The target was a protein containing a dinitrogenase iron-molybdenum cofactor biosynthesis domain. Its binding site spanned one face of a helix, a neighbouring strand and nearby loops.

Target sequence: MKKRILVPIEEPRGMESRIFEHFGRTPYFALLELGEGGEILRIEFPPNEGGHSGGFTHDWVLKLSPEIVLVRGMGPRGLGRLKSAGISVFQTDDETLKDAVAAFVQGRLRELAVPCHTENGHDCHRNRG

Starting minibinder, 71 residues: SRKEARKYSLKGYKLAKEKGLMQNEGAMLGELSFHIGEHYAAQGKKKEKKAEKYYKMAYKYFSEAIKKHDQ

Computed backbone of the complex, before any changes:
């Protein structure tokens, strides 16, 4: 199955593009498509049309239709919105696009999750208000 | 073989760079594939087949980018 991967970047510099830390304020994205055999099929560098004027980065991201987002960090509101749309979000400590994608392909990145407190004897479903 | 695949992919990489193609999508795909191949190769013989696979991808992409440029 093909996978569309989105990465916030500072500016398009090919595979040396630096990952932008503040997802909501990122000026550009890298958008990659991976094939079933792990081949890299496409790469694009669309600007963040949702964020350049104080707009809605997450709405723009949903229009780009990624299945996977790689970030150095993300706030809980943005994370919740992407996950509600079925997008998987992974955290990287890598500074460049090429290193983050390589780590993802090798299964070395951790998926970000919203904390749940079921382990404390309280069911999160029952405490939802 | 991994060794042979790396040799040809690196030759393609250097030629694409010499021709100023590293902003071309094909050459970028080749560069990423080569980089992943290097990561697998560094893990030794247990990842040798995966390294070879990505080096072959890199060679294919660099070759395609160079061919398109030369036309």

The binder's second helix lay across the target's strand at L41 to I43, its loop around M15 and its helix from K98 to Q106. The binder's third helix met the target loop from G37 to I40. Every structure and change in binding described here was computed from modelled interfaces, not measured. Each variant carried swaps in the binder and was compared with the parent sequence, the best design up to that point.

With E25→A, in the second helix, predicted affinity fell sharply. The glutamate had formed a salt bridge with target R42 and a hydrogen bond to the backbone of target I43. Alanine could supply neither and only grazed that isoleucine, suggesting that a polar anchor had been lost.

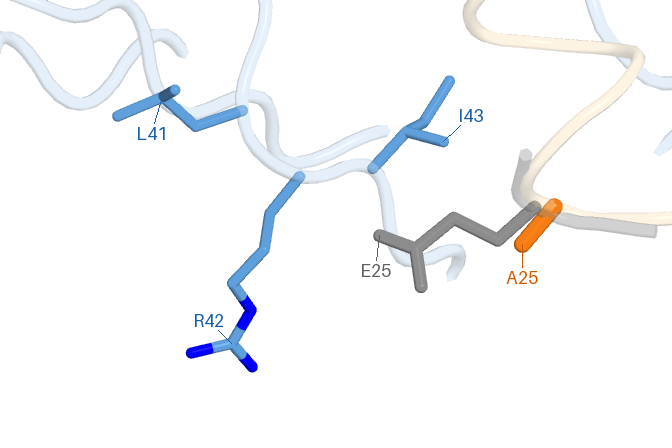
E25→A beside target L41, R42 and I43, with the old side chain gray, the new one orange and target residues blue. The close-ups each come from a single predicted structure, whose polar contacts are dashed; only those that persist from model to model count as bonds in the text.

The second-helix pair H35→L + Y40→K was expected to reduce affinity greatly. In the parent sequence, H35 had rested on target K98 and hydrogen-bonded to target D99, while Y40 had lain against target Q106. The variant could not be placed reliably on the target, so its contacts were unknown, and neither swap could be blamed alone.

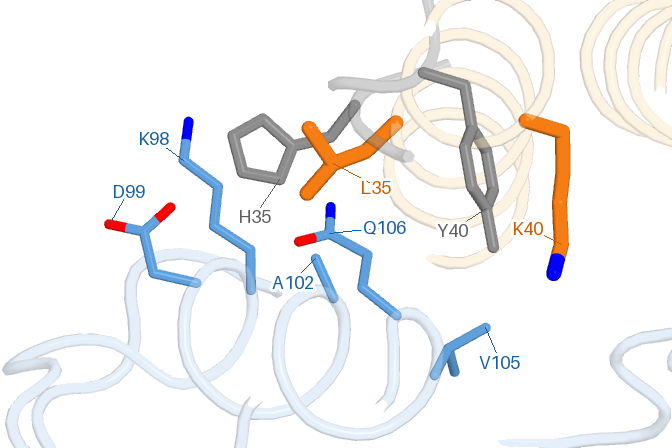
H35→L + Y40→K with target K98, D99, A102, V105 and Q106.

For Y54→L, in the third helix, predicted binding was much weaker. Tyrosine had covered target G38 and hydrogen-bonded to its backbone. Leucine found no lasting contact, and binder K53 also lost its bond to target G37. Glycines leave their backbone accessible, which probably suited a flat ring with a hydroxyl better than a short, branched side chain.

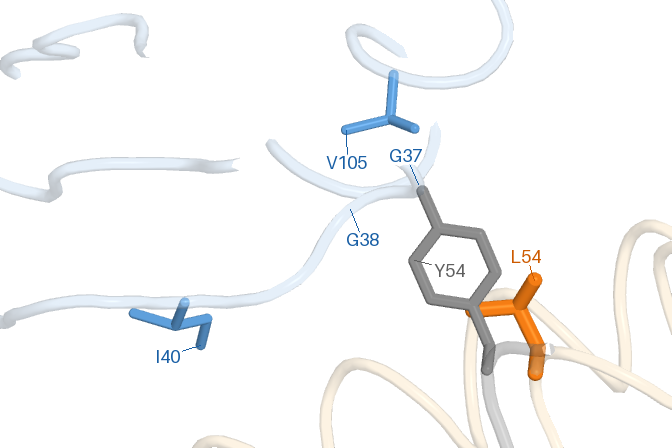
Y54→L near target G37, G38, I40 and V105.

Y40→W raised predicted affinity. Where tyrosine had touched target Q106, the larger indole reached target V105 as well. Binder I36 gained packing against target I40, and the backbone of binder H39 gained a hydrogen bond to target Q106. A broader fit against the target helix may have been responsible, and this variant became the parent sequence.

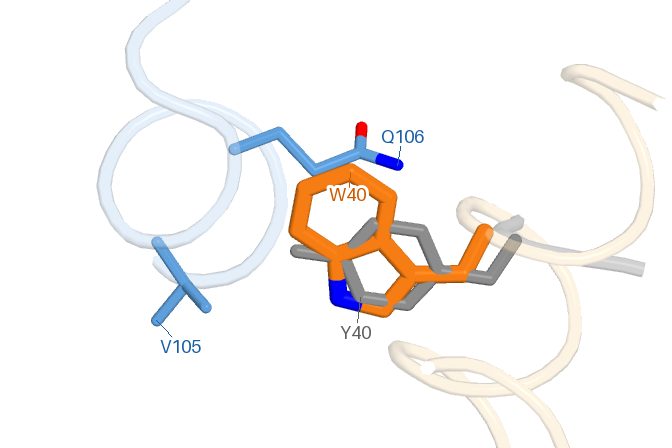
Y40→W beside target V105 and Q106.

Predicted affinity was lower with E25→D. Aspartate kept the negative charge, but held neither the salt bridge to target R42 nor the bond to the backbone of target I43. Since it is one methylene shorter than glutamate, the position appeared to need reach as well as charge.

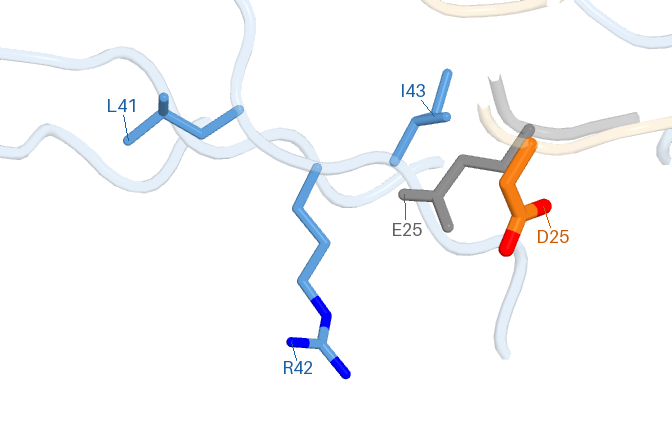
E25→D with target L41, R42 and I43.

L32→M + Q43→M, both in the second helix, left predicted affinity about the same. Methionine at 32 sat among target M15, I40, K98 and V101, just as leucine had, consistent with a patch that accepted either hydrophobic side chain. Binder position 43 stayed at the fringe, brushing target Q106 but no longer target R108. Neither swap was kept.

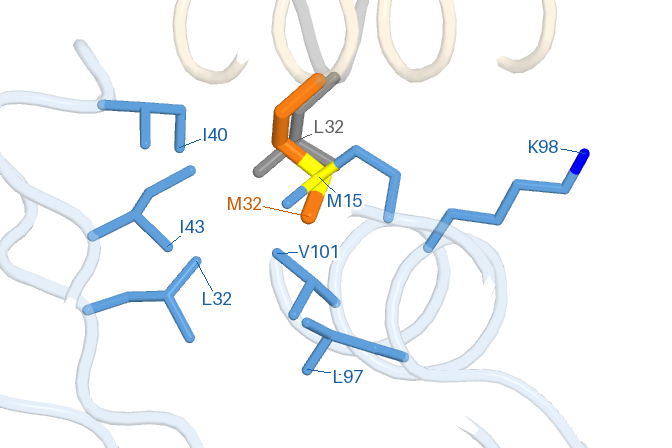
Binder L32→M among target residues including M15, I40, K98 and V101.

The second-helix swap L29→V was predicted to impair binding. Leucine had stretched along target I40, L41, R42 and I43, whereas valine reached only the two isoleucines. The shorter side chain probably covered too little of the strand, and new packing between binder K53 and target G37 did not make up the difference.

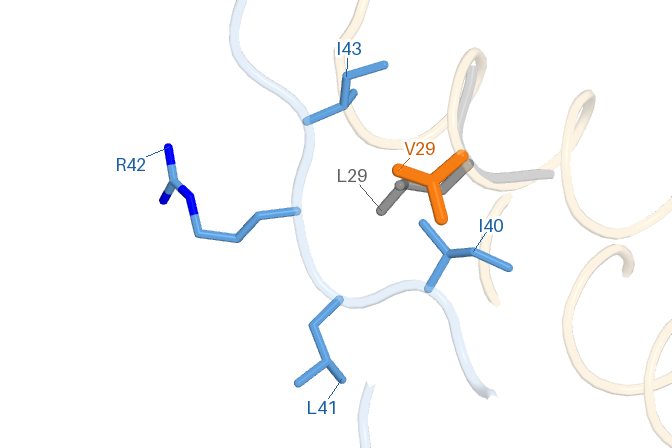
L29→V alongside target I40, L41, R42 and I43.

After E31→F, also in the second helix, predicted affinity fell steeply. Glutamate had leaned on target M15, despite lying near the like charge of target E16. Phenylalanine removed that possible repulsion but hardly reached the methionine, and binder E25 lost its hydrogen bond to target I43. The ring may have disturbed how the helix sat.

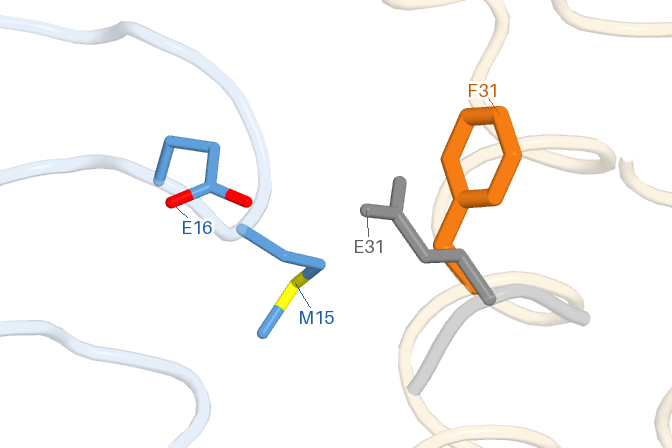
E31→F near target M15 and E16.

H39→E + M57→E, one swap in each contacting helix, gave weaker predicted binding. At binder position 39, glutamate replaced histidine's hydrogen bond to target R108 with a salt bridge, but also brought a negative charge close to target D99. At 57, glutamate lay against target E39, as methionine had. Adding acids beside acids may have outweighed the new bridge, though the two swaps were not tested separately.

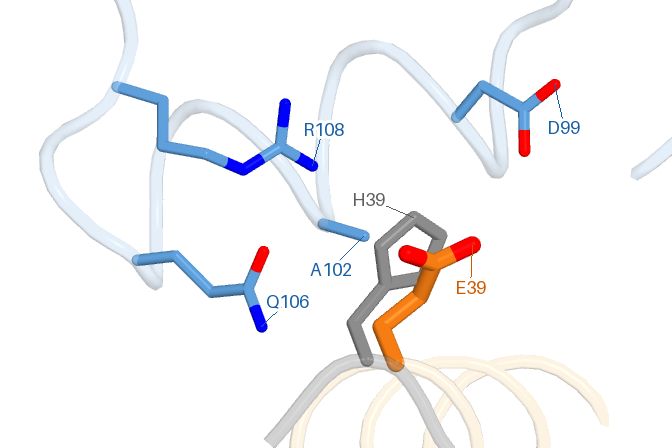
H39→E with target D99, A102, Q106 and R108.

E25→I was expected to reduce affinity. Isoleucine packed against target I43, but could neither bond to its backbone nor pair with target R42. Taken with the alanine and aspartate variants, this suggested that neither hydrophobic contact nor charge alone could replace glutamate's two polar interactions.

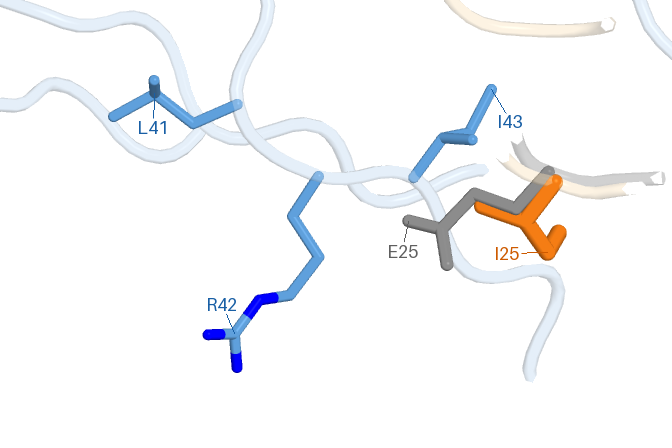
E25→I beside target L41, R42 and I43.

With K53→Y, in the third helix, predicted binding was essentially unchanged. Lysine's hydrogen bond to the backbone of target G37 disappeared, and tyrosine only skimmed target G37 and E39. That bond therefore seemed to contribute little by itself. The parent sequence kept its lysine.

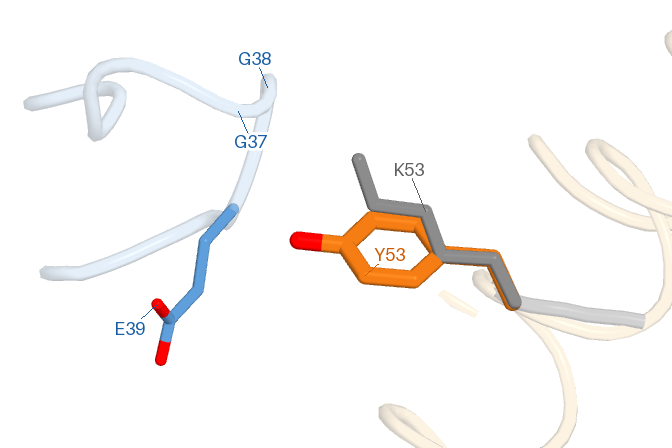
K53→Y near target G37, G38 and E39.

Predicted affinity was far lower for E31→Y + Y54→L. The swaps removed the glutamate that had rested on target M15 and the tyrosine that had bonded to target G38, and no dependable bound arrangement emerged. Y54→L had already been very costly alone, so the effect of tyrosine at 31 remained unresolved.

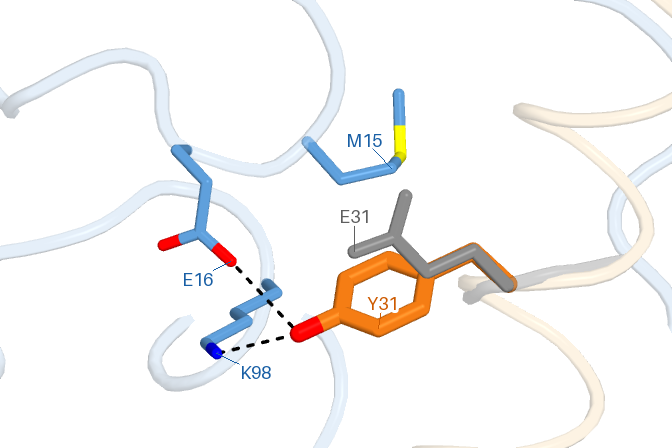
E31→Y with target M15, E16 and K98.

S33→H, in the second helix, was predicted to improve binding. Serine had scarcely reached target I40, while histidine packed against target E39 and I40 and hydrogen-bonded to the latter's backbone. Binder K60 gained a salt bridge and binder Y61 a hydrogen bond, both to target E39. Binder H35 also settled against target D99, although binder I36 lost contact with target I40. Histidine plausibly filled an underused space with a ring able to bond to the loop, and the swap was carried forward.

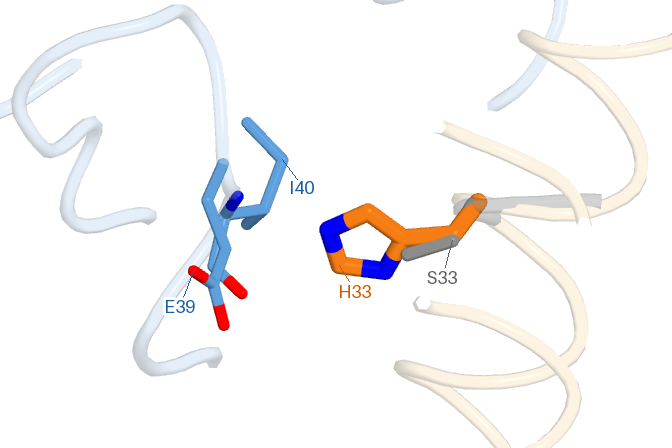
S33→H beside target E39 and I40.

Y61→R, in the third helix, made little difference to predicted affinity. Arginine preserved the bond to the backbone of target I40 and replaced tyrosine's packing and hydrogen bond at target E39 with a salt bridge. However, binder K60 lost its own bridge to that glutamate, and binder L29 lost contact with target L41. Gains and losses apparently cancelled, and tyrosine stayed.

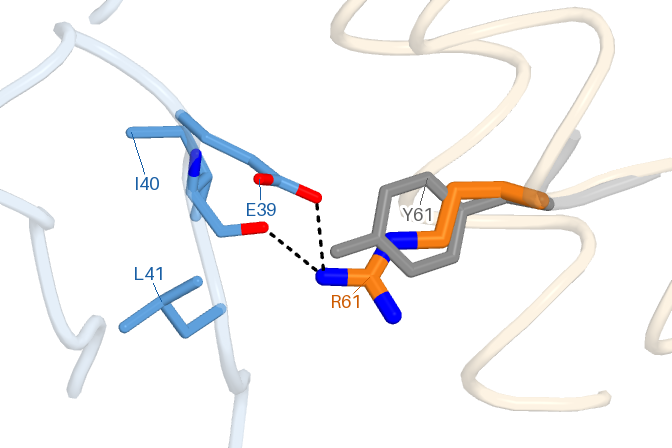
Y61→R with target E39, I40 and L41.

With H39→K + M57→F, predicted affinity rose. Lysine gave up histidine's contacts with target A102 and R108 and formed a salt bridge with target D99, while its backbone still bonded to target Q106. Phenylalanine took over methionine's packing against target E39. A positive charge near the aspartate offered a reasonable explanation, consistent with the earlier glutamate variant, but the ring might also have contributed. Both swaps entered the parent sequence.

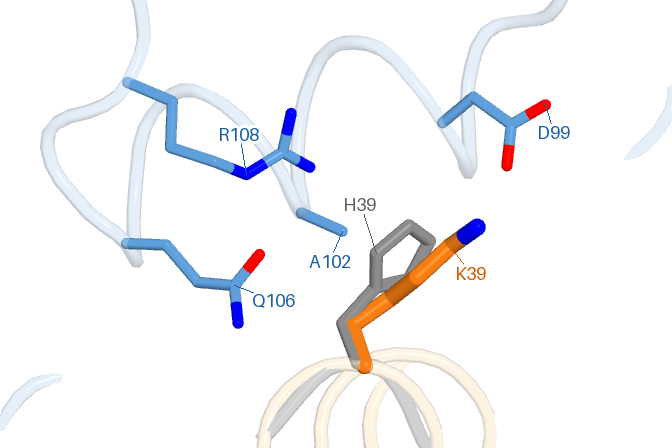
H39→K near target D99, A102, Q106 and R108.

Predicted binding held roughly level after Q43→Y + K53→T. Tyrosine, like glutamine, made only glancing contact with target Q106 and R108, and threonine lost lysine's bond to target G37. Both binder positions again looked peripheral, and neither swap was retained.

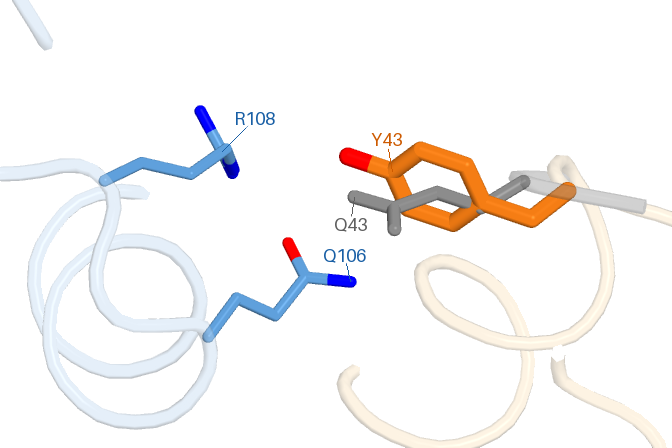
Q43→Y beside target Q106 and R108.

For I36→L + K60→N, in the second and third helices respectively, predicted affinity stayed close to that of the parent sequence. Leucine covered target A102 and V105 as isoleucine had, while asparagine dropped the salt bridge to target E39. Elsewhere, binder M28 gained contact with target G14, and binder Y54 lost contact with target V105. The bridge seemed dispensable in this combination, which was not adopted.

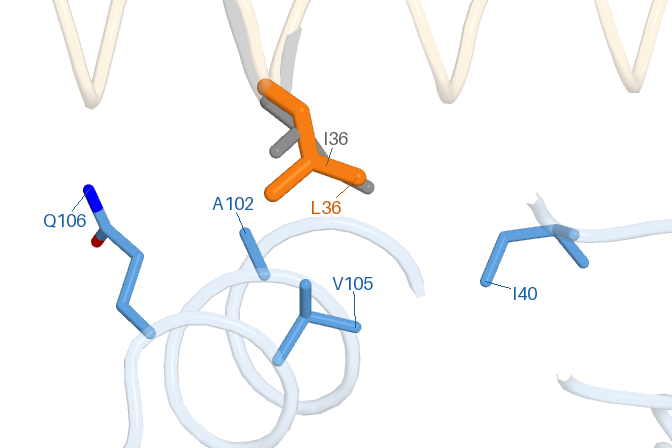
I36→L with target I40, A102, V105 and Q106.

F57→W was expected to leave affinity much as it was. Tryptophan kept phenylalanine's packing against target E39, added a hydrogen bond to it and extended onto target G38. The contacts did not explain why these additions brought no gain. Phenylalanine remained.

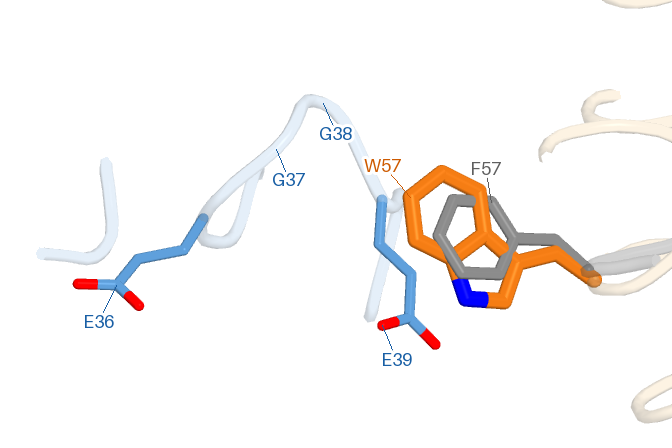
F57→W alongside target E36, G37, G38 and E39.

W40→F produced no appreciable change in predicted affinity. In this parent sequence tryptophan rested only on target Q106, whereas phenylalanine touched target V105 too, and binder Q43 gained a hydrogen bond to target Q106. Either ring seemed adequate here, and tryptophan was kept.

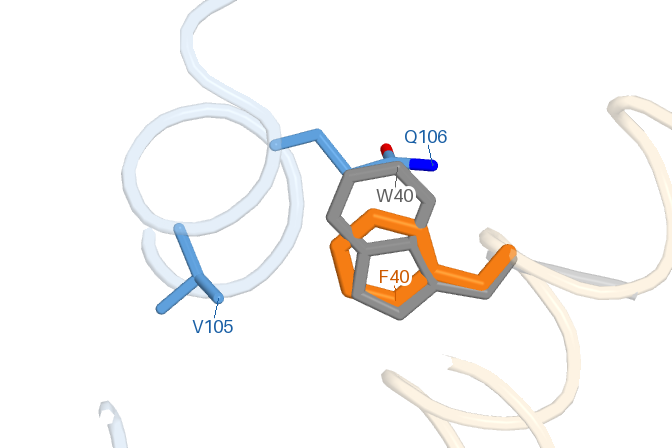
W40→F beside target V105 and Q106.

The best design overall carried S33→H + H39→K + Y40→W + M57→F. Its predicted binding was much stronger than that of the starting design, and its interface was modelled with confidence.

Final sequence: SRKEARKYSLKGYKLAKEKGLMQNEGAMLGELHFHIGEKWAAQGKKKEKKAEKYYKFAYKYFSEAIKKHDQ

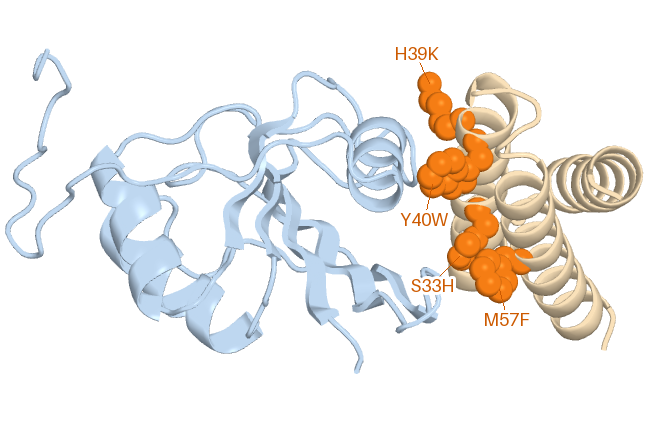
The whole final complex, with the target pale blue, the binder pale orange and side chains that differ from the start as orange spheres.

Taken together, the predictions favored a binder with a hydrophobic centre flanked by polar groups that reached the target's backbone and charges. Along the target strand, this meant glutamate at binder position 25 for target R42 and I43, and leucine at 29, with binder M28 packing nearby. Hydrophobic side chains at binder positions 32 and 36 covered the patch around target V101 and V105, with some latitude in shape. The target loop from G37 to I40 was well served by histidine at binder position 33, tyrosine at 54 and tyrosine or arginine at 61, each bonding to its backbone. Facing the target helix, the predictions favored tryptophan or phenylalanine at 40, the retained histidine at 35, and lysine at 39 near target D99, the last tested only together with phenylalanine at 57.

They disfavored shortening binder positions 25, 29 or 54, making 25 hydrophobic, replacing the glutamate at 31 with phenylalanine, and introducing acids at 39 and 57 together. Binder positions 43 and 53 tolerated change but offered no predicted gain.